The target is a YlbF family regulator from unclassified Spirochaetota, possibly a single domain of the protein.

Target sequence: MEKYEFIVEKARELARMIENNEITVRYRESVEKMKHDAVAQRLLAELVRIGGELNNISGTDAEMTTGKAELEMLKNEFDNNIIVKDHILAQKEYLDMIKMVQERIKNPEM

Starting nanobody, numbered sequentially along the chain: DVQLVESGGGLVQPGGSLRLSCAASESISRLYFLAWYRQGPGEQRELVAVISLTRNTHYADSVKGRFTISRDNAKNMVYLLMSNLRPEDTAVYYCNRLLDGPWGQGTQVTVSS

Modelled complex:
């Protein structure tokens, strides 16, 4: 334990830097906006449900064509809902930051 | 589950118009997507029109410019206004959530010369 106290303190310092970073703050704000918007919540629930339905579709080319039209509607709704779109982008940027930090820890000379 | 009951079908001449209605048993304001489907004799069921909670719409190419979907969340109603009807529009029409499994009885539309 004493051998690793300094390393653990540096890890806590890094965690605080991540927590206070603009990317983290923006991501957390987008989560709160999503939680409190009924329209965005219904869109997300529908995207999850429809994604499950499309994965379960099997059979003829006609069924695949129908799923294609439904997917187009989903894409249009995503493009038109700024709260959902902002959340997806903020989440991606946050996860990219975390991944980069993890890679640098594994390969400190990068 | 929301129960959806279709009505307003009938026999109409080519070029005629019909308005289909879909009555919901519960509030549709909680349903993001609502849609009309149709199934002709010996055919697969096909998507006709979709309307979102924010009233964005999508139409099958075969009905664009002739059909209009609308929703009245206060009355728990979905509508399909069909204009310039053609014999190929003959089908049973169903109202449902987008890609929902349980189907109602539908309402028959027959377009004949």
């Amino acid at each position: 334990m004493e051998k690793y106290e300094f390393i653990v303190e540096k890890a806590r310092e890094l965690a605080r830097m991540i927590e206070n970073n603009e990317i983290t703050v923006r991501y957390r704000e987008s989560v709160e906006k999503m939680k409190h918007d009924a329209v965005a919540q219904r869109l997300l629930a529908e995207l999850v449900r429809i994604g499950g339905e499309l994965n379960n579709i099997s059979g003829t080319d006609a069924e695949m064509t129908t799923g294609k039209a439904e997917l187009e509607m989903l894409k249009n709704e995503f493009d038109n809902n700024i709260i959902v779109k902002d959340h997806i982008l903020a989440q991606k940027e946050y996860l990219d930051m975390i991944k980069m930090v993890q890679e640098r820890i594994k390969n400190p000379e990068m | 589950d929301v129960q959806l009951v279709e009505s307003g079908g009938g026999l109409v001449q080519p070029g005629g118009s019909l308005r289909l209605s879909c009555a919901a048993s519960e509030s549709i304001s909680r349903l993001y997507f609502l849609a009309w489907y149709r199934q002709g004799p010996g055919e697969q069921r096909e998507l006709v029109a979709v309307i979102s909670l924010t009233r964005n719409t999508h139409y099958a190419d075969s009905v664009k410019g002739r059909f209009t979907i609308s929703r009245d969340n206060a009355k728990n109603m979905v509508y399909l206004l069909m204009s310039n009807l053609r014999p190929e529009d003959t089908a049973v029409y169903y109202c449902n959530r987008l890609l929902d499994g349980p189907w109602g009885q539908g309402t028959q539309v027959t377009v004949s010369s």

All structures and binding outcomes described here come from prediction, and none has been measured.

Glycine in place of the nanobody's Phe33 (CDR1), with serine for Leu98 and phenylalanine for Asp100 (CDR3), is predicted to weaken binding greatly. No reliable pose emerges. In the parent, the best design so far, Phe33 rests against target Leu43, Glu46, Met73, Leu74 and Glu77, and Leu98 against target Glu70. Stripping away this nonpolar surface is a likely cause.

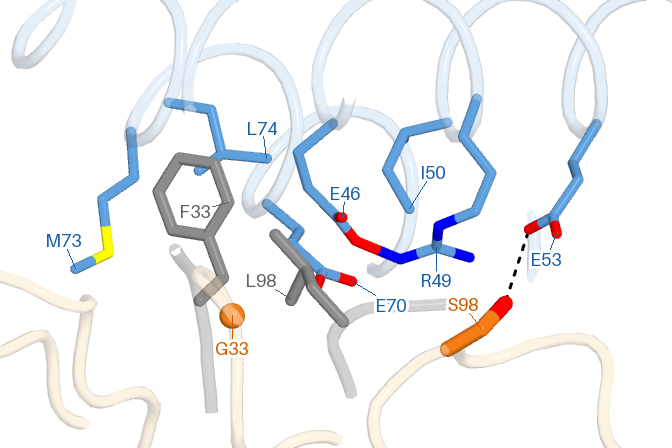
Ser98 and Gly33 near target Arg49, Glu70, Met73 and Leu74, with old side chains gray, new ones orange and target residues blue. Throughout, dashed lines are the polar contacts of just the one model drawn; some don't hold up in repeat predictions, and the text doesn't count them.

Threonine in place of Ser29, arginine for Tyr32 and glutamine for Leu98 sharply weaken predicted binding. The complex cannot be modelled with confidence. The parent's Tyr32 lies against target Arg42, Leu43 and Glu46 and hydrogen-bonds to Glu77. Arginine may replace that ring poorly while bringing like charge near the target's Arg42.

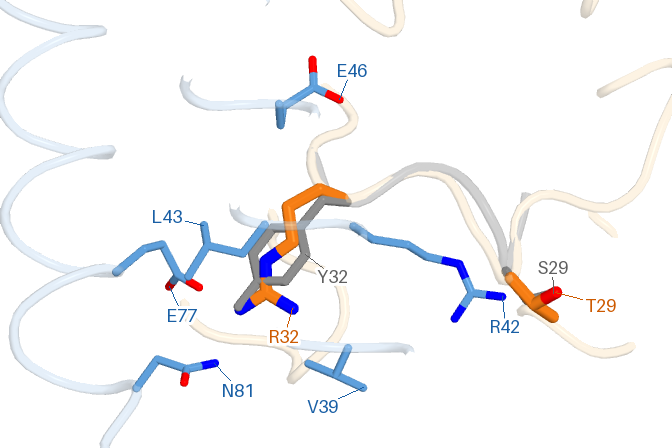
Arg32 and Thr29 overlaid on the parent's pose, near target Arg42, Leu43 and Glu77.

A mutant with leucine in place of both Tyr32 and Phe33, and glutamate for Asp100, is predicted to bind far more weakly. Its placement is uncertain. Leucine is hydrophobic but lacks a flat ring or hydroxyl, suggesting that nonpolar character alone is insufficient around target Leu43 and Glu77.

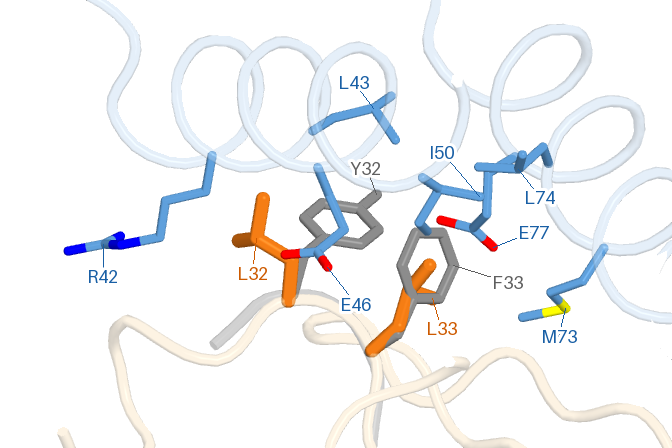
Leu32 and Leu33 superposed on the parent's pose, beside target Leu43, Met73 and Leu74.

Leucine in place of His58 (CDR2), arginine for Leu99 and serine for Asp100 are predicted to strengthen binding. This mutant becomes the parent. Where histidine only grazed the target, Leu58 packs against its Ala69 and Met73, a suitable pairing of nonpolar side chains. Arg99 keeps leucine's contacts with target Ile50 and Glu70, reaches Ile57, and adds a salt bridge to Glu70 and a backbone hydrogen bond to Arg49. Ser100, like the aspartate, scarcely meets the target. Either improved site could explain the gain.

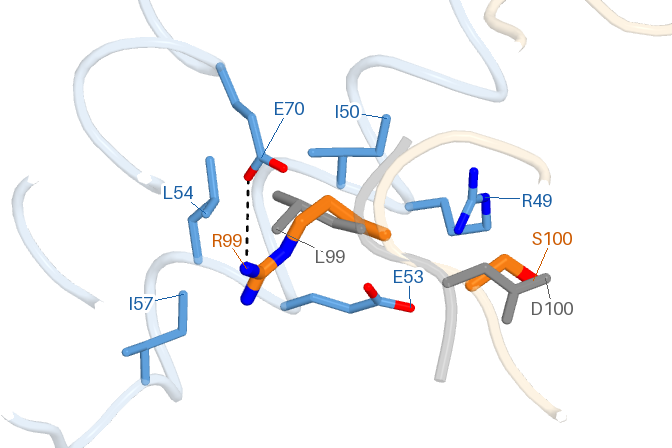
Arg99 and Ser100 with target Arg49, Ile50, Ile57 and Glu70.

Predicted binding falls steeply with serine in place of Arg30 and lysine for both Phe33 and Leu53. No dependable pose is found. Arg30 was peripheral, but the lysines put charge where the parent packs against target Val39, Leu43, Met73 and Leu74, which is probably costly.

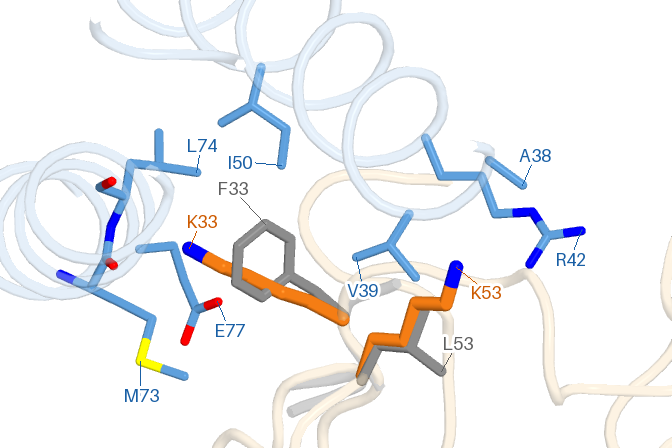
Lys33 and Lys53 laid onto the parent's pose, near target Val39, Met73 and Leu74.

Lysine in place of both Asn56 and Arg97, with arginine for Leu98, is predicted to weaken binding greatly. Lys56 loses asparagine's hydrogen bond to target Glu77, and Lys97, though still positive, fails to keep the salt bridge to target Glu46. Arg98 pairs with target Glu53 but sits by the like-charged Arg49 and gives up leucine's packing against Ile50 and Glu70. The backbone hydrogen bonds from binder positions 98 and 99 to target Arg49 also disappear. One new salt bridge apparently cannot repay these losses.

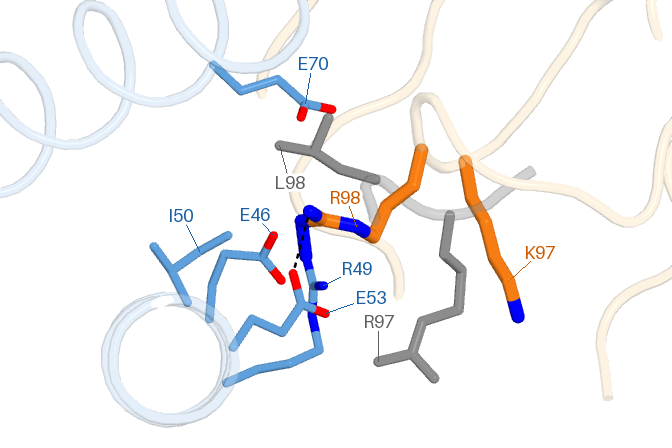
Arg98 and Lys97 among target Glu46, Arg49 and Glu53.

With phenylalanine in place of both Tyr32 and Arg99, and glutamate for Leu98, predicted binding is much weaker. The mutant has no trustworthy pose. Phe32 lacks the hydroxyl for bonding to target Glu77, while Glu98 brings negative charge toward target Glu70 just as Arg99's positive charge is removed. Either could contribute.

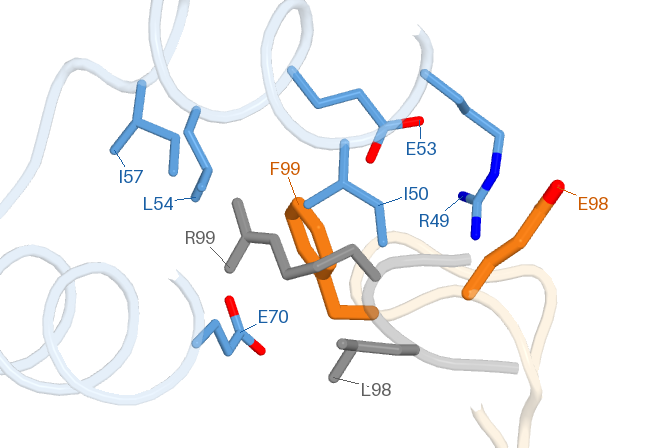
Phe99 and Glu98 overlaid on the parent's pose, near target Arg49, Ile50 and Glu70.

Tyrosine in place of Phe33, aspartate for Ser52 and valine for Leu98 bring a large predicted weakening. Docking is again uncertain. The parent's Ser52 hydrogen-bonds to target Glu77, which would be expected to repel aspartate, and the added hydroxyl at binder position 33 may fit poorly among the target's nonpolar residues.

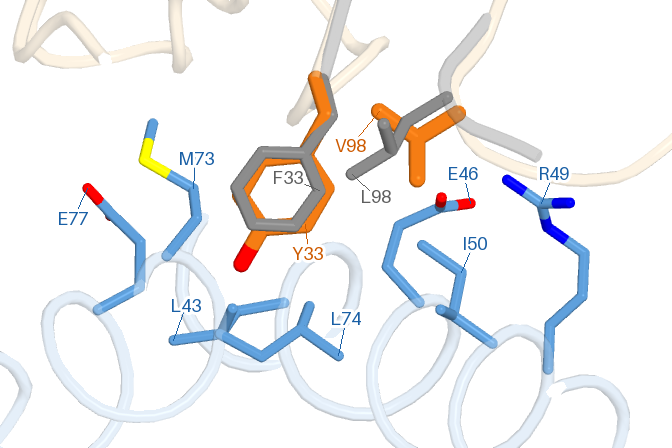
Tyr33 and Val98 superposed on the parent's pose, with target Leu43, Ile50, Met73 and Leu74.

Asparagine in place of Arg30, isoleucine for Thr57 and leucine for Arg99 leave predicted binding essentially unchanged. The parent is retained. Asn30 hydrogen-bonds to target Arg42, which arginine only brushed, and the binder's Ile57 stays marginal. Leu99 keeps the backbone bond to target Arg49 and packing against Ile50 and Glu70, but loses the salt bridge and the reach to target Ile57. Gains and losses may cancel.

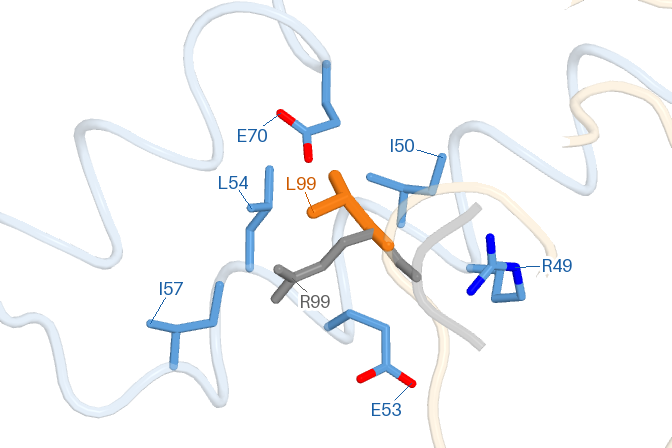
Leu99 beside target Arg49, Ile50, Ile57 and Glu70.

Histidine in place of Tyr32, aspartate for Ser52 and lysine for Leu98 are predicted to weaken binding severely. No convincing complex forms. The first two substitutions alter hydrogen-bond partners of target Glu77, and the third puts positive charge near target Arg49, so several causes are plausible.

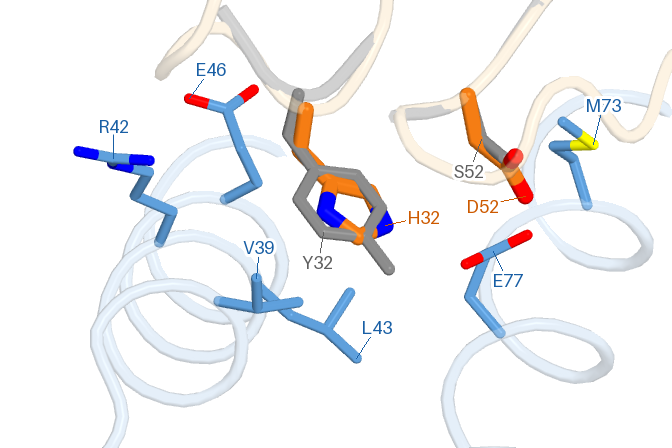
His32 and Asp52 laid onto the parent's pose, near target Arg42, Met73 and Glu77.

A large drop in predicted binding follows arginine in place of Ser29, glycine for Phe33 and proline for Asn56. The nanobody finds no settled position. Glycine removes the ring that lay against target Met73 and Leu74, and proline cannot donate asparagine's hydrogen bond to target Glu77.

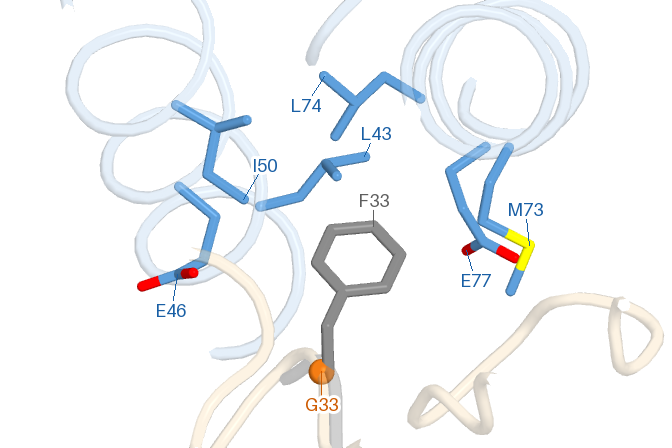
Gly33 overlaid on the parent's pose, facing target Leu43, Met73 and Leu74.

The mutant with asparagine in place of Tyr32, serine for Thr57 and methionine for Leu98 is predicted to bind much more weakly. Its pose is unreliable. Thr57 hardly touched the target and methionine preserves nonpolar character, so suspicion falls on Asn32, probably too short to span target Arg42, Leu43 and Glu77.

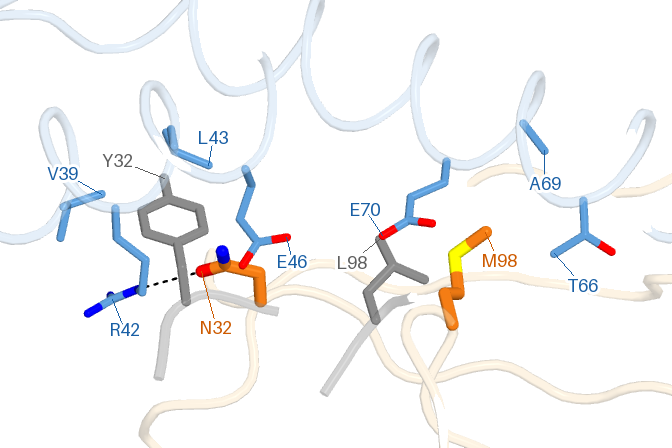
Asn32 and Met98, shown with target Arg42, Leu43, Glu46 and Glu70.

Methionine in place of Arg30, valine for Leu98 and tyrosine for Ser100 make no appreciable difference to predicted binding. The parent stands. Met30 packs against target Arg42, while Tyr100 remains peripheral. Val98 keeps the backbone bond to target Arg49 but loses Ile50, and the binder's Arg99 loses its salt bridge to target Glu70. Valine is thus tolerable here, which points to Tyr33 or Asp52 in the earlier Val98 mutant.

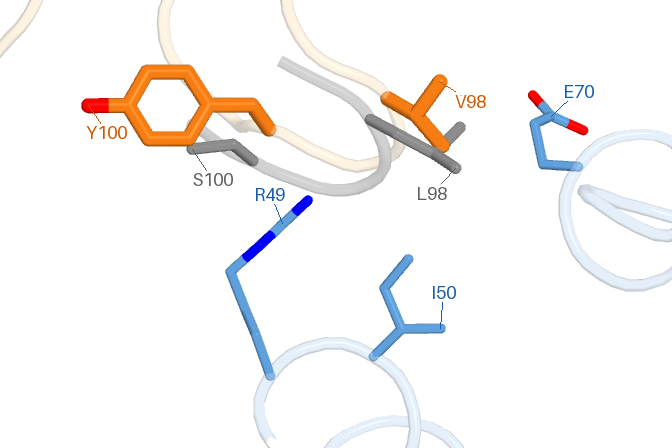
Val98 and Tyr100 near target Arg49, Ile50 and Glu70.

Methionine in place of both Tyr32 and Ser52, with phenylalanine for Arg99, is predicted to weaken binding drastically. No confident model results. Neither methionine offers a hydroxyl to target Glu77, a likelier cause than the lost charge at binder position 99, where leucine was tolerated.

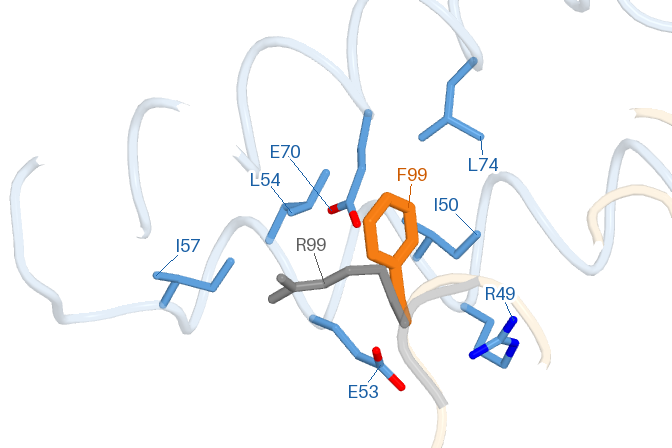
Phe99 superposed on the parent's pose, near target Ile50, Leu54, Ile57 and Glu70.

Predicted binding is far weaker with aspartate in place of Arg30, lysine for Tyr32 and valine for Arg97. The binding mode is unresolved. Valine cannot form the parent's salt bridge to target Glu46, and lysine trades an aromatic ring for positive charge beside target Arg42.

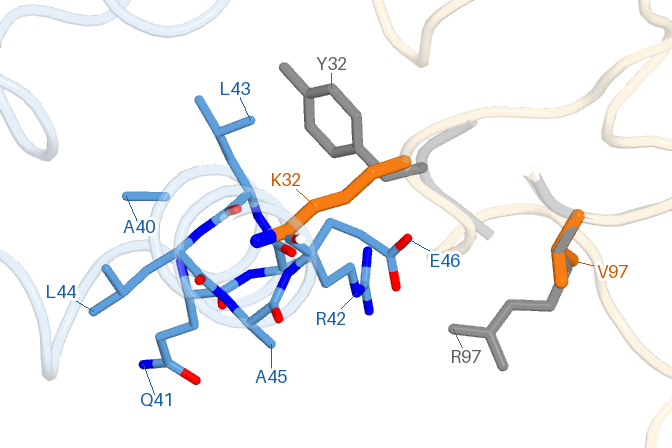
Lys32 and Val97 laid onto the parent's pose, with target Arg42, Leu43 and Glu46.

Arginine in place of Ser52, glycine for Thr57 and serine for Arg99 greatly weaken predicted binding. The mutant cannot be placed reliably. Although its charge complements target Glu77, arginine may be too bulky for the serine's site. Ser99 also offers little surface to target Ile50, which both leucine and arginine cover.

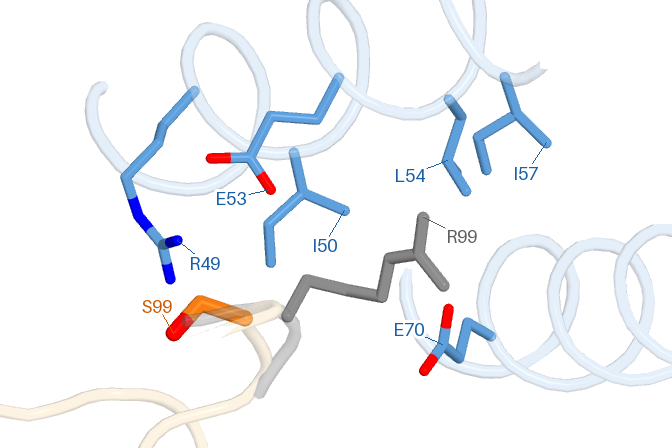
Ser99 overlaid on the parent's pose, near target Ile50, Ile57 and Glu70.

Valine in place of Tyr32, methionine for Phe33 and isoleucine for Leu58 are predicted to weaken binding substantially. Val32 still meets target Arg42 and Leu43 but loses Glu46 and Glu77, hydrogen bond included. Met33 keeps target Met73, Leu74 and Glu77 but loses Leu43 and Glu46. Ile58 packs much as leucine did, while the binder's Arg97 loses its salt bridge to target Glu46. The rings therefore seem to support nearby polar contacts as well as packing.

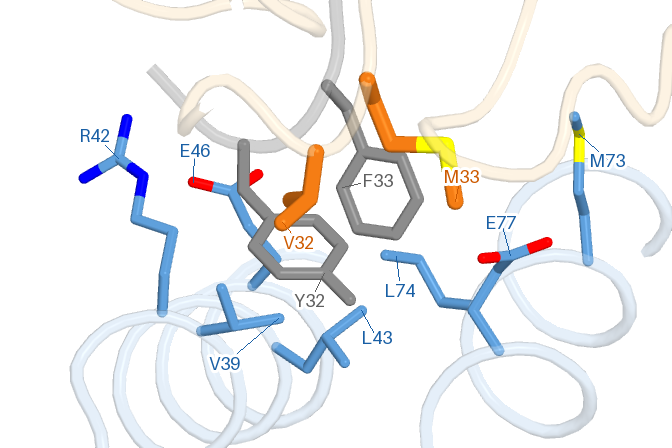
Met33 and Val32 among target Arg42, Leu43, Glu46, Met73 and Glu77.

Asparagine in place of Arg30, leucine for Arg55 and threonine for Gly101 are predicted to strengthen binding. All three are carried forward. Asn30 packs against and hydrogen-bonds to target Arg42, replacing a like-charged neighbour with a neutral partner, although the binder's Leu98 loses contact with target Glu70. Positions 55 and 101 make no stable target contact before or after. Since Asn30 also appeared in a mutant with no net gain, the contacts do not fully explain this result.

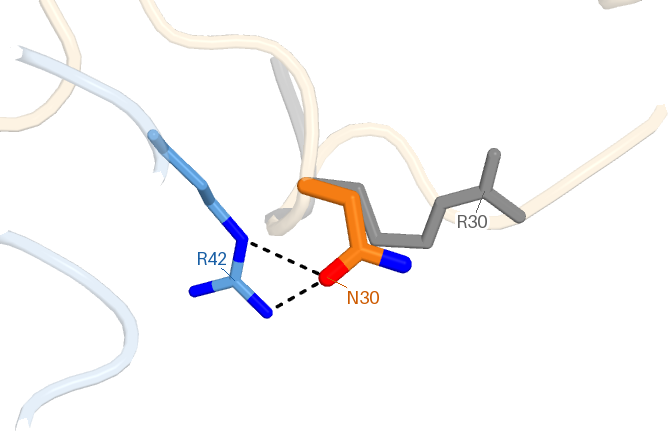
Asn30 beside target Arg42.

This mutant is the best design overall, combining Asn30, Leu55, Leu58, Arg99, Ser100 and Thr101. It is predicted to bind far more strongly than the starting nanobody, with moderate confidence in the modelled interface.

Final sequence: DVQLVESGGGLVQPGGSLRLSCAASESISNLYFLAWYRQGPGEQRELVAVISLTLNTLYADSVKGRFTISRDNAKNMVYLLMSNLRPEDTAVYYCNRLRSTPWGQGTQVTVSS

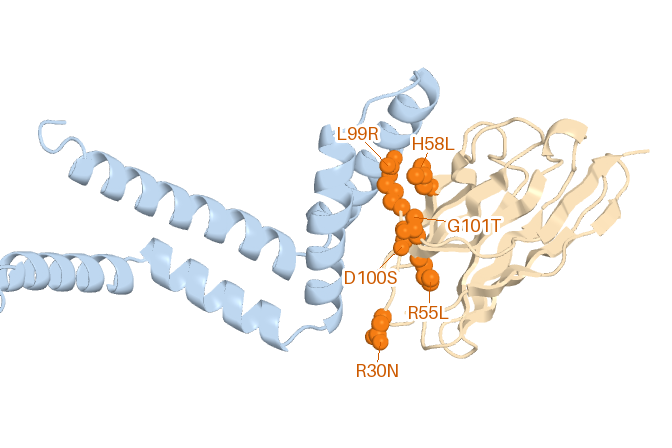
The final complex, with the target pale blue, the binder pale orange and side chains differing from the start as orange spheres.

The predictions favor a binder that keeps Tyr32 and Phe33 against the target's helical surface around Leu43, Met73, Leu74 and Glu77. They favor small neutral hydrogen-bond donors for target Glu77, supplied by Ser52, Thr54 and Asn56 alongside Tyr32, and Arg97 opposite target Glu46. Leucine at binder position 58 suits target Ala69 and Met73, and asparagine at 30 suits target Arg42. Position 98 appears best with leucine or valine, and 99 with arginine, which pairs with target Glu70, though leucine is tolerated. Both hold target Arg49 through the backbone, while position 100 accepts varied side chains. The changes to avoid are replacing either CDR1 ring, putting charge or bulk at 52, putting charge at 98, and giving up Asn56 or Arg97. Because every substitution was made alongside others, these preferences remain inferences.